Researcher: The target is a DUF1330 domain-containing protein: MLYITQLIYLKPGQEAIFDEFEAVAIPGIARYNGRMLFRLRPGSAADFIENQIEQPYEIHLVEFASDLDFQNFMQDEERKRFLHLKEQSIQSVVLIKGTKL

The starting design is a 79-residue minibinder: SFYTIIKAFVKDEKLAKKLMSGFDKAAERIEKKYEGQGEEGERKARAEIQNVKIAIMNFIFENPLNEKEVDKFVKKLAQ

Structure prediction before any mutation:
Amino acid sequence: MLYITQLIYLKPGQEAIFDEFEAVAIPGIARYNGRMLFRLRPGSAADFIENQIEQPYEIHLVEFASDLDFQNFMQDEERKRFLHLKEQSIQSVVLIKGTKL
Amino acid sequence: SFYTIIKAFVKDEKLAKKLMSGFDKAAERIEKKYEGQGEEGERKARAEIQNVKIAIMNFIFENPLNEKEVDKFVKKLAQ
Repeated sequence: MLYITQLIYLKPGQEAIFDEFEAVAIPGIARYNGRMLFRLRPGSAADFIENQIEQPYEIHLVEFASDLDFQNFMQDEERKRFLHLKEQSIQSVVLIKGTKL
Repeated sequence: SFYTIIKAFVKDEKLAKKLMSGFDKAAERIEKKYEGQGEEGERKARAEIQNVKIAIMNFIFENPLNEKEVDKFVKKLAQ
């Protein structure tokens, strides 16, 4: 079981475009043996008890049955059709791969 | 726009318009639910509306696209 954590940072004012990209991309997770465990939008700096980083717009925890499933998800043709929305809206992502101990 | 995304996957214009009408009604209901709650309300409404978009895309990807199935799904959105 592979676990993916993403910290997502948006370009200013591009929330609507990001939401449209996610509407296409998120359904693809299940097509590749994945599951969205949680999706969180931090509301304010007060939600962080301790923070040394820029506040992300959204945080994901996703699981995939294997790394191959994750790689196939990243190559999904429907997701690829709308990568211009990702490029337009997302400034950067911190992506962490891991396994459950 | 979200209608542009729907049309990319739903070639039957009648069905695409039914799905978009269902979305518009759900979005209107959600906006009224959080009306007058400031930035926190706007944040919550945006997240719920995005979840309606995701539900519509899941339906499009996982189901036969015919009038019977679309009408059934749109009724569920109204719940």

How does it sit?

Modeller: All structures and binding effects here are computed, not measured. The binder uses helices 1 and 3. On helix 1, Phe2 makes a backbone hydrogen bond to target Glu20, while Ile5 and Phe9 cover target Val24 and Phe82. On helix 3, Ile54, Asn58 and Phe61 gather around target Pro27, and Gln50 and Asn51 hydrogen-bond to target Arg39. This is the initial baseline.

Researcher: What does the first mutation, I54T on helix 3, do?

Modeller: Predicted affinity is much lower. Binder Ile54 rests against target Ile26 and Pro27, whereas the variant has no reliable placement. Threonine is probably too small and polar for that hydrophobic patch.

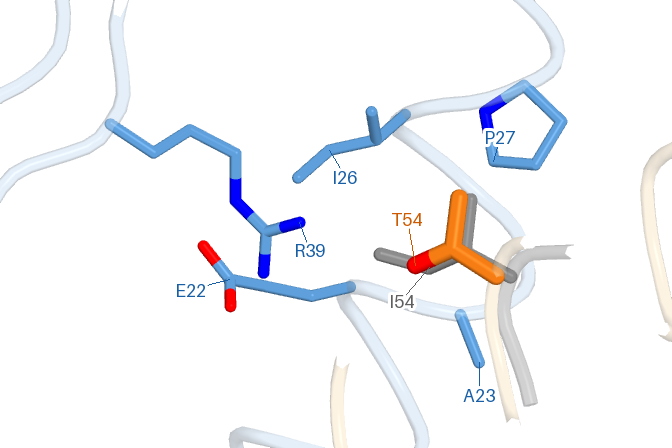
I54T, with the old side chain gray, the new one orange, and target residues including Ile26 and Pro27 blue. Each close-up shows one of several predicted models, with close polar atoms joined by dashes; the text goes by what most predictions agree on, which may be fewer bonds.

Researcher: And R46Y, on the same helix?

Modeller: It is expected to hurt badly. Binder Arg46 lies against target Glu15, close to the like-charged target Arg41. Tyrosine would remove that repulsion, yet no convincing complex emerges. Attraction to the glutamate may matter more.

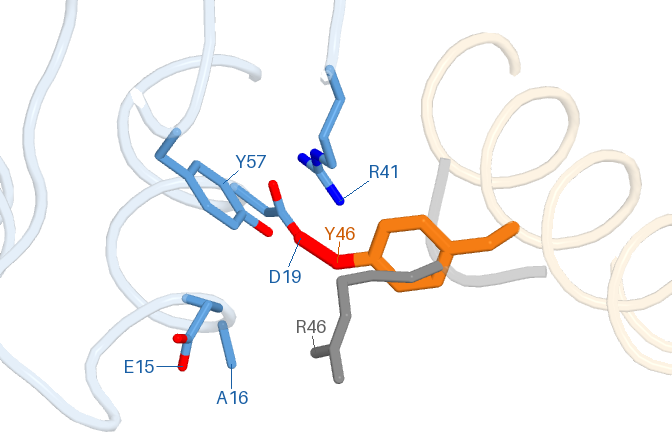
R46Y beside target Glu15, Asp19 and Arg41.

Researcher: What about F2Y on helix 1?

Modeller: The modelled interaction gets much weaker, and the binder's position becomes uncertain. Its Phe2 bonds to target Glu20 through the backbone, which doesn't explain why an added hydroxyl costs so much.

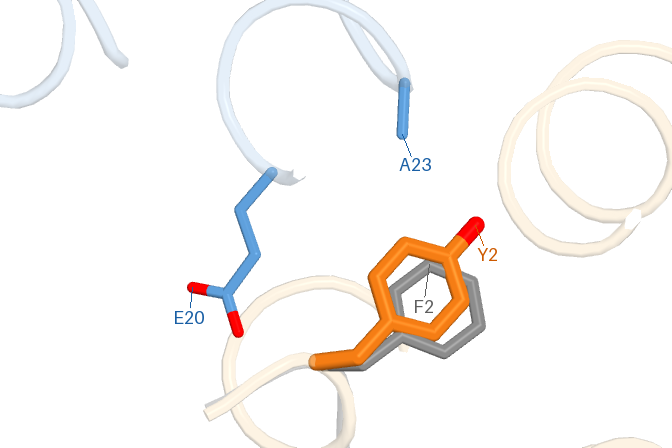
F2Y laid onto the earlier design's pose, near target Glu20 and Ala23.

Researcher: How do F9Y on helix 1 and R43E on helix 3 fare together?

Modeller: They are predicted to be very damaging. Binder Phe9 contacts target Val24, Glu78, Arg81 and Phe82, and binder Arg43 meets target Gly43. The variant cannot be placed reliably. A buried hydroxyl or the charge reversal could be responsible.

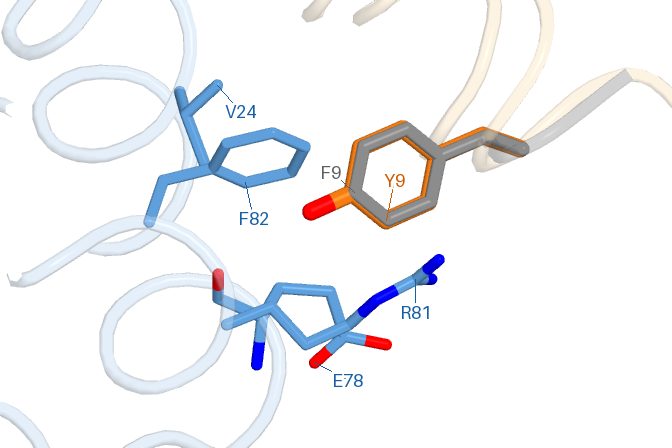
F9Y among target Val24, Glu78, Arg81 and Phe82.

Researcher: What happens with K53M and N58S, both on helix 3?

Modeller: Predicted affinity is much higher, and the pair joins the baseline. Binder Lys53 only grazes target Glu20 and Ala23, while methionine settles against both and against target Asp19. Even acidic residues have carbon segments that a flexible nonpolar chain can cover. Binder Ser58 touches target Pro27 more lightly than asparagine does. The added packing plausibly explains the gain, but neither mutation is tested alone.

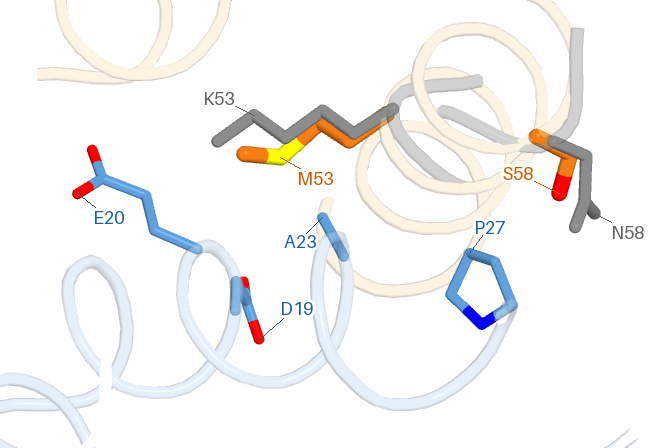
K53M and N58S with target Asp19, Glu20, Ala23 and Pro27.

Researcher: From that baseline, what about F2V with S58M?

Modeller: The modelled interaction gets far weaker. In the baseline, Phe2 bonds to target Glu20 and Ser58 brushes target Pro27; the variant has no dependable arrangement. Losing the ring or adding bulk near the proline might be the cause.

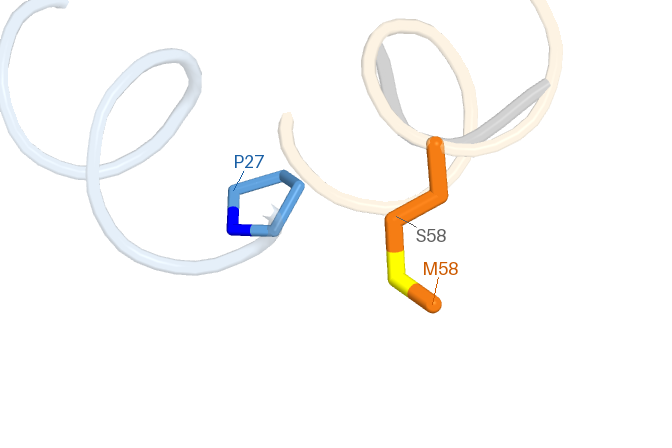
S58M laid onto the earlier design's pose, beside target Pro27.

Researcher: And M57W with F61D, further along helix 3?

Modeller: They are expected to hurt greatly. Binder Met57 covers target Ala23, and binder Phe61 lies against target Pro27 and Glu78. The new contacts are uncertain, but tryptophan may crowd the site, and aspartate may repel the glutamate.

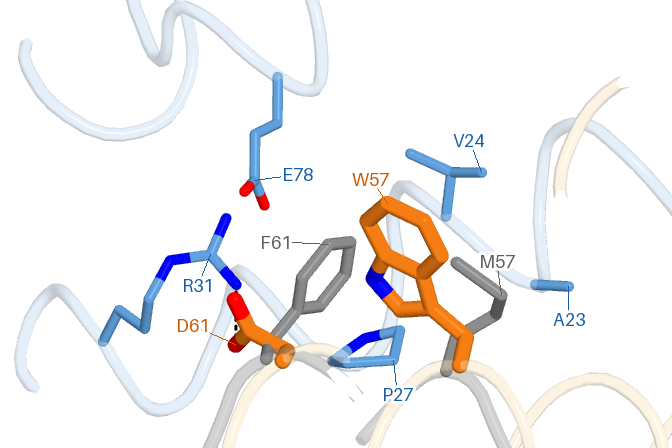
M57W and F61D near target Ala23, Pro27 and Glu78.

Researcher: What does A47G do on that helix?

Modeller: Predicted affinity is lower. Binder Ala47 just reaches target Arg41, and glycine keeps no consistent contact. With so little contact at stake, glycine's tendency to loosen helices may contribute.

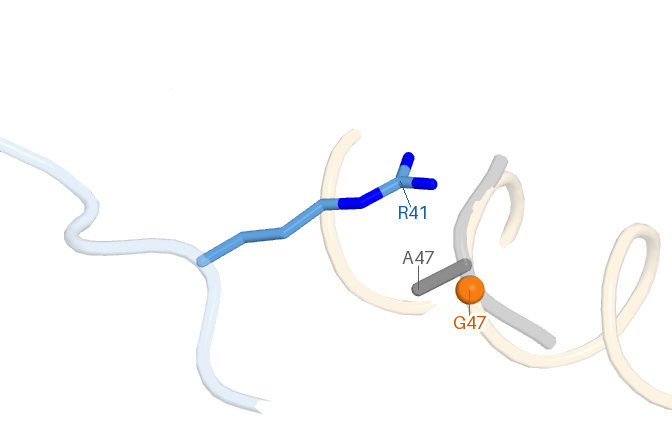
A47G next to target Arg41.

Researcher: How does the round with F2H and R43H go?

Modeller: That combination is predicted to be highly damaging. Binder His43 trades arginine's contact with target Gly43 for target Arg41 and Tyr57. However, binder His2 merely skims target Glu20, without the backbone hydrogen bond, and binder Met53 loses target Asp19. These losses seem to outweigh the new packing.

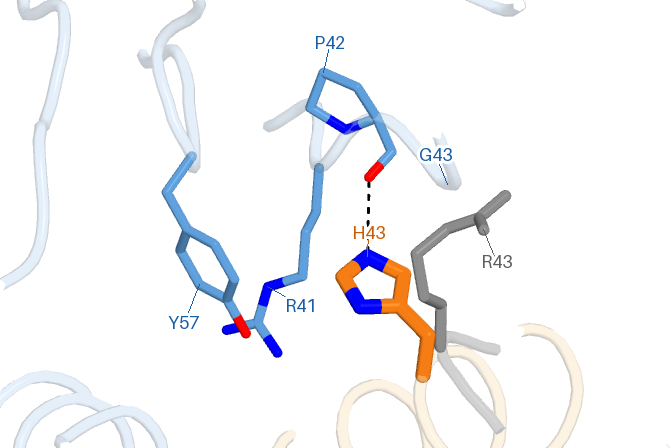
R43H with target Arg41, Pro42, Gly43 and Tyr57.

Researcher: What about Q50E and I54Y on helix 3?

Modeller: Predicted affinity is far lower, with no trustworthy placement. In the baseline, Gln50 hydrogen-bonds to target Asp19, Glu22, Arg39 and Arg41, and Ile54 fits against target Ala23, Ile26 and Pro27. Glutamate cannot donate hydrogen bonds as glutamine does and may repel the acids, while tyrosine may be too large.

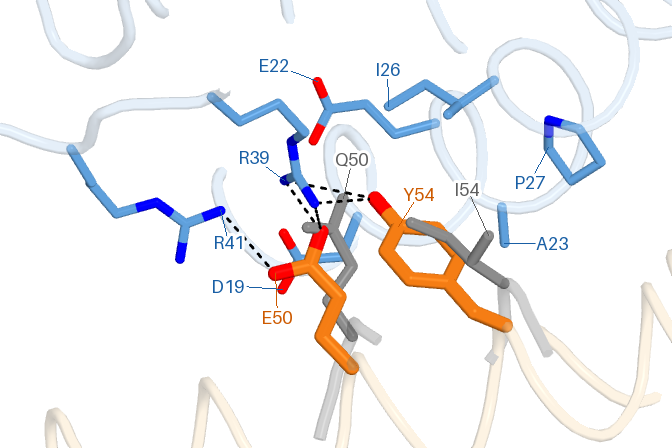
Q50E and I54Y facing target Asp19, Glu22, Ile26, Pro27 and Arg39.

Researcher: And I5E on helix 1, together with A47I?

Modeller: The modelled interaction gets much weaker. Binder Ile5 contacts target Glu20, Val24 and Phe82; glutamate keeps only the packing against Phe82 and brings a like charge near Glu20. Binder Phe2 also loses its hydrogen bond. Binder Ile47 meets target Arg41 more fully than alanine does, apparently without compensating.

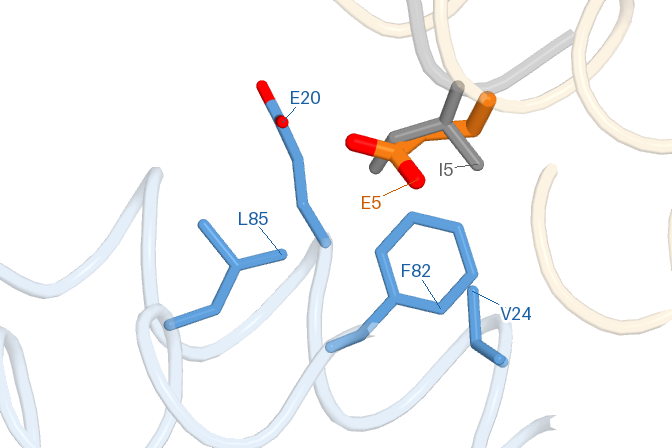
I5E near target Glu20, Val24 and Phe82.

Researcher: What comes of R43T with M57I?

Modeller: The pair is expected to hurt severely. Binder Thr43 gives up the contact with target Gly43, and binder residue 57 moves from target Ala23 to Pro27. The binder shifts, losing its Phe2 bond to target Glu20 and its Met53 contact with target Asp19. Branched isoleucine may fit less well than methionine, though either mutation could cause the movement.

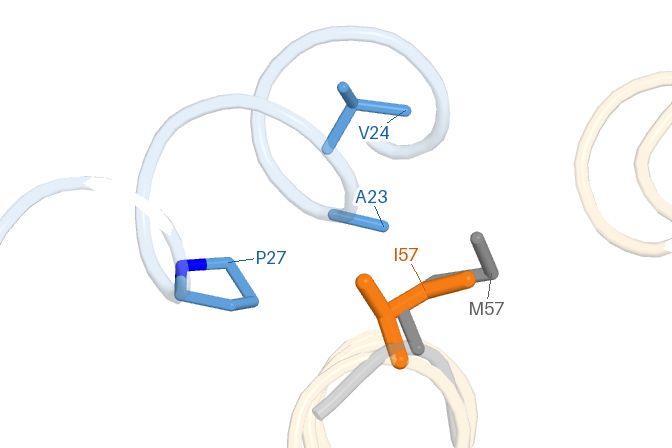
M57I beside target Ala23, Val24 and Pro27.

Researcher: And S1K, in the loop at the binder's N-terminus?

Modeller: It is predicted to be damaging. Serine hardly reaches target Glu20, whereas lysine lies against it. Opposite charges look favorable, so the contacts don't explain this result.

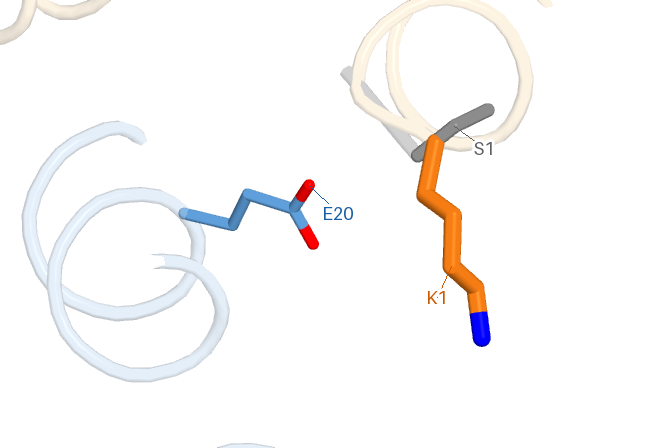
S1K next to target Glu20.

Researcher: What does Q50S do?

Modeller: The modelled interaction gets stronger, and Ser50 enters the baseline. It still sits against target Asp19 and hydrogen-bonds to target Arg39, but glutamine's bonds to target Asp19, Glu22 and Arg41 disappear. Binder Ile54 also loses target Ala23. The contacts alone don't account for the gain; perhaps a short side chain costs less to hold still and strip of water.

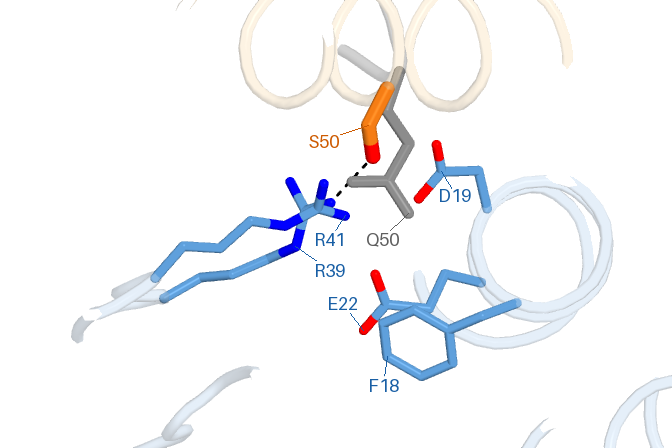
Q50S among target Asp19, Glu22, Arg39 and Arg41.

Researcher: How does I5H compare with that baseline?

Modeller: Predicted affinity is much lower. Histidine retains isoleucine's contacts with target Glu20, Val24 and Phe82 and adds a hydrogen bond to the Glu20 backbone, but binder Phe2 loses its own bond to that residue. As with I5E, a polar replacement seems to disturb how helix 1 sits.

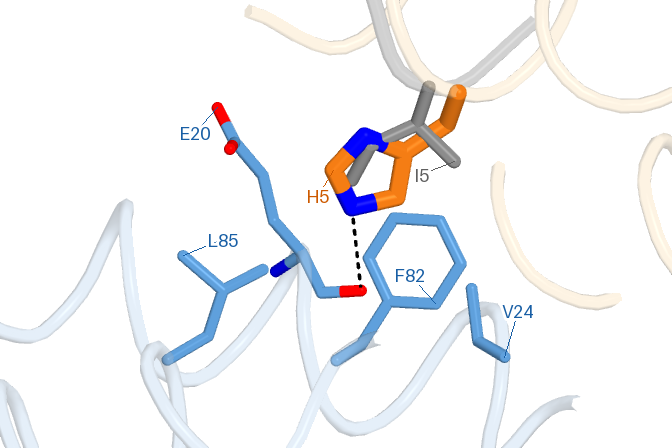
I5H with target Glu20, Val24 and Phe82.

Researcher: And R46Y combined with S58Q?

Modeller: They are predicted to be very damaging. Binder Tyr46 leaves target Glu15 and only brushes target Asp19 and Arg41. Binder Gln58 rests on target Pro27, as serine does in this baseline. The binder shifts, and its Ile5 loses target Val24. R46Y is the likelier cause, given its earlier result alone.

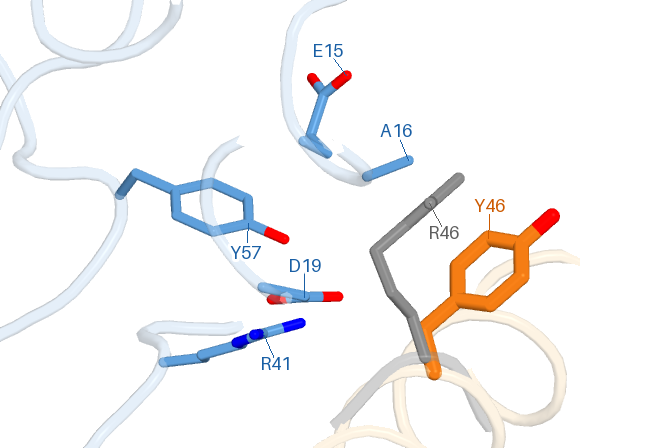
R46Y near target Glu15, Asp19 and Arg41.

Researcher: Which design is best overall?

Modeller: The one carrying K53M, N58S and Q50S, with a confidently modelled interface and much higher predicted affinity than the start: SFYTIIKAFVKDEKLAKKLMSGFDKAAERIEKKYEGQGEEGERKARAEISNVMIAIMSFIFENPLNEKEVDKFVKKLAQ

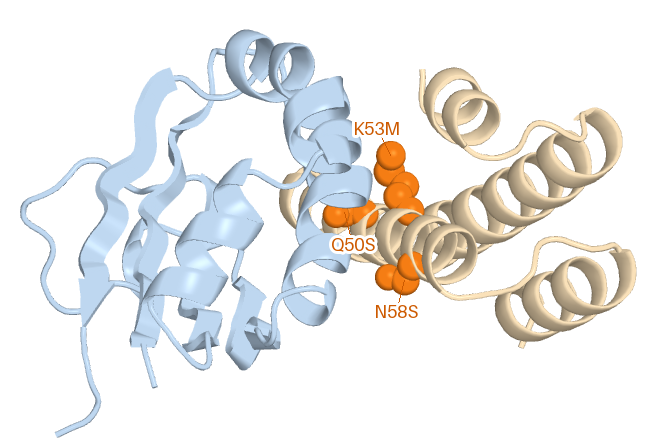
The final complex, with the target pale blue, the binder pale orange, and side chains that differ from the start as orange spheres.

Researcher: So what does this target want from a binder?

Modeller: The predictions favor closely fitted nonpolar side chains bordered by polar contacts. On binder helix 1, that means Phe2 at target Glu20, Ile5 over target Val24 and Phe82, and Phe9 against target Glu78 and Phe82. On helix 3, it means flexible Met53 along target Asp19 and Glu20, Met57 on target Ala23, and hydrophobic Ile54 and Phe61 around target Pro27, with small Ser58 alongside. At the polar edge, they favor binder Ser50 and Asn51 bonding to target Arg39, and positive binder Arg46 by target Glu15.

They argue against polar replacements at binder positions 5 and 54, tyrosine at 2 or 46, glycine at 47 and lysine at 1. Preferences at 9, 43, 53, 57, 58 and 61 are less certain because those positions change only in pairs, and 51 is never varied. Extra contacts alone don't ensure higher predicted affinity, especially when existing ones are lost.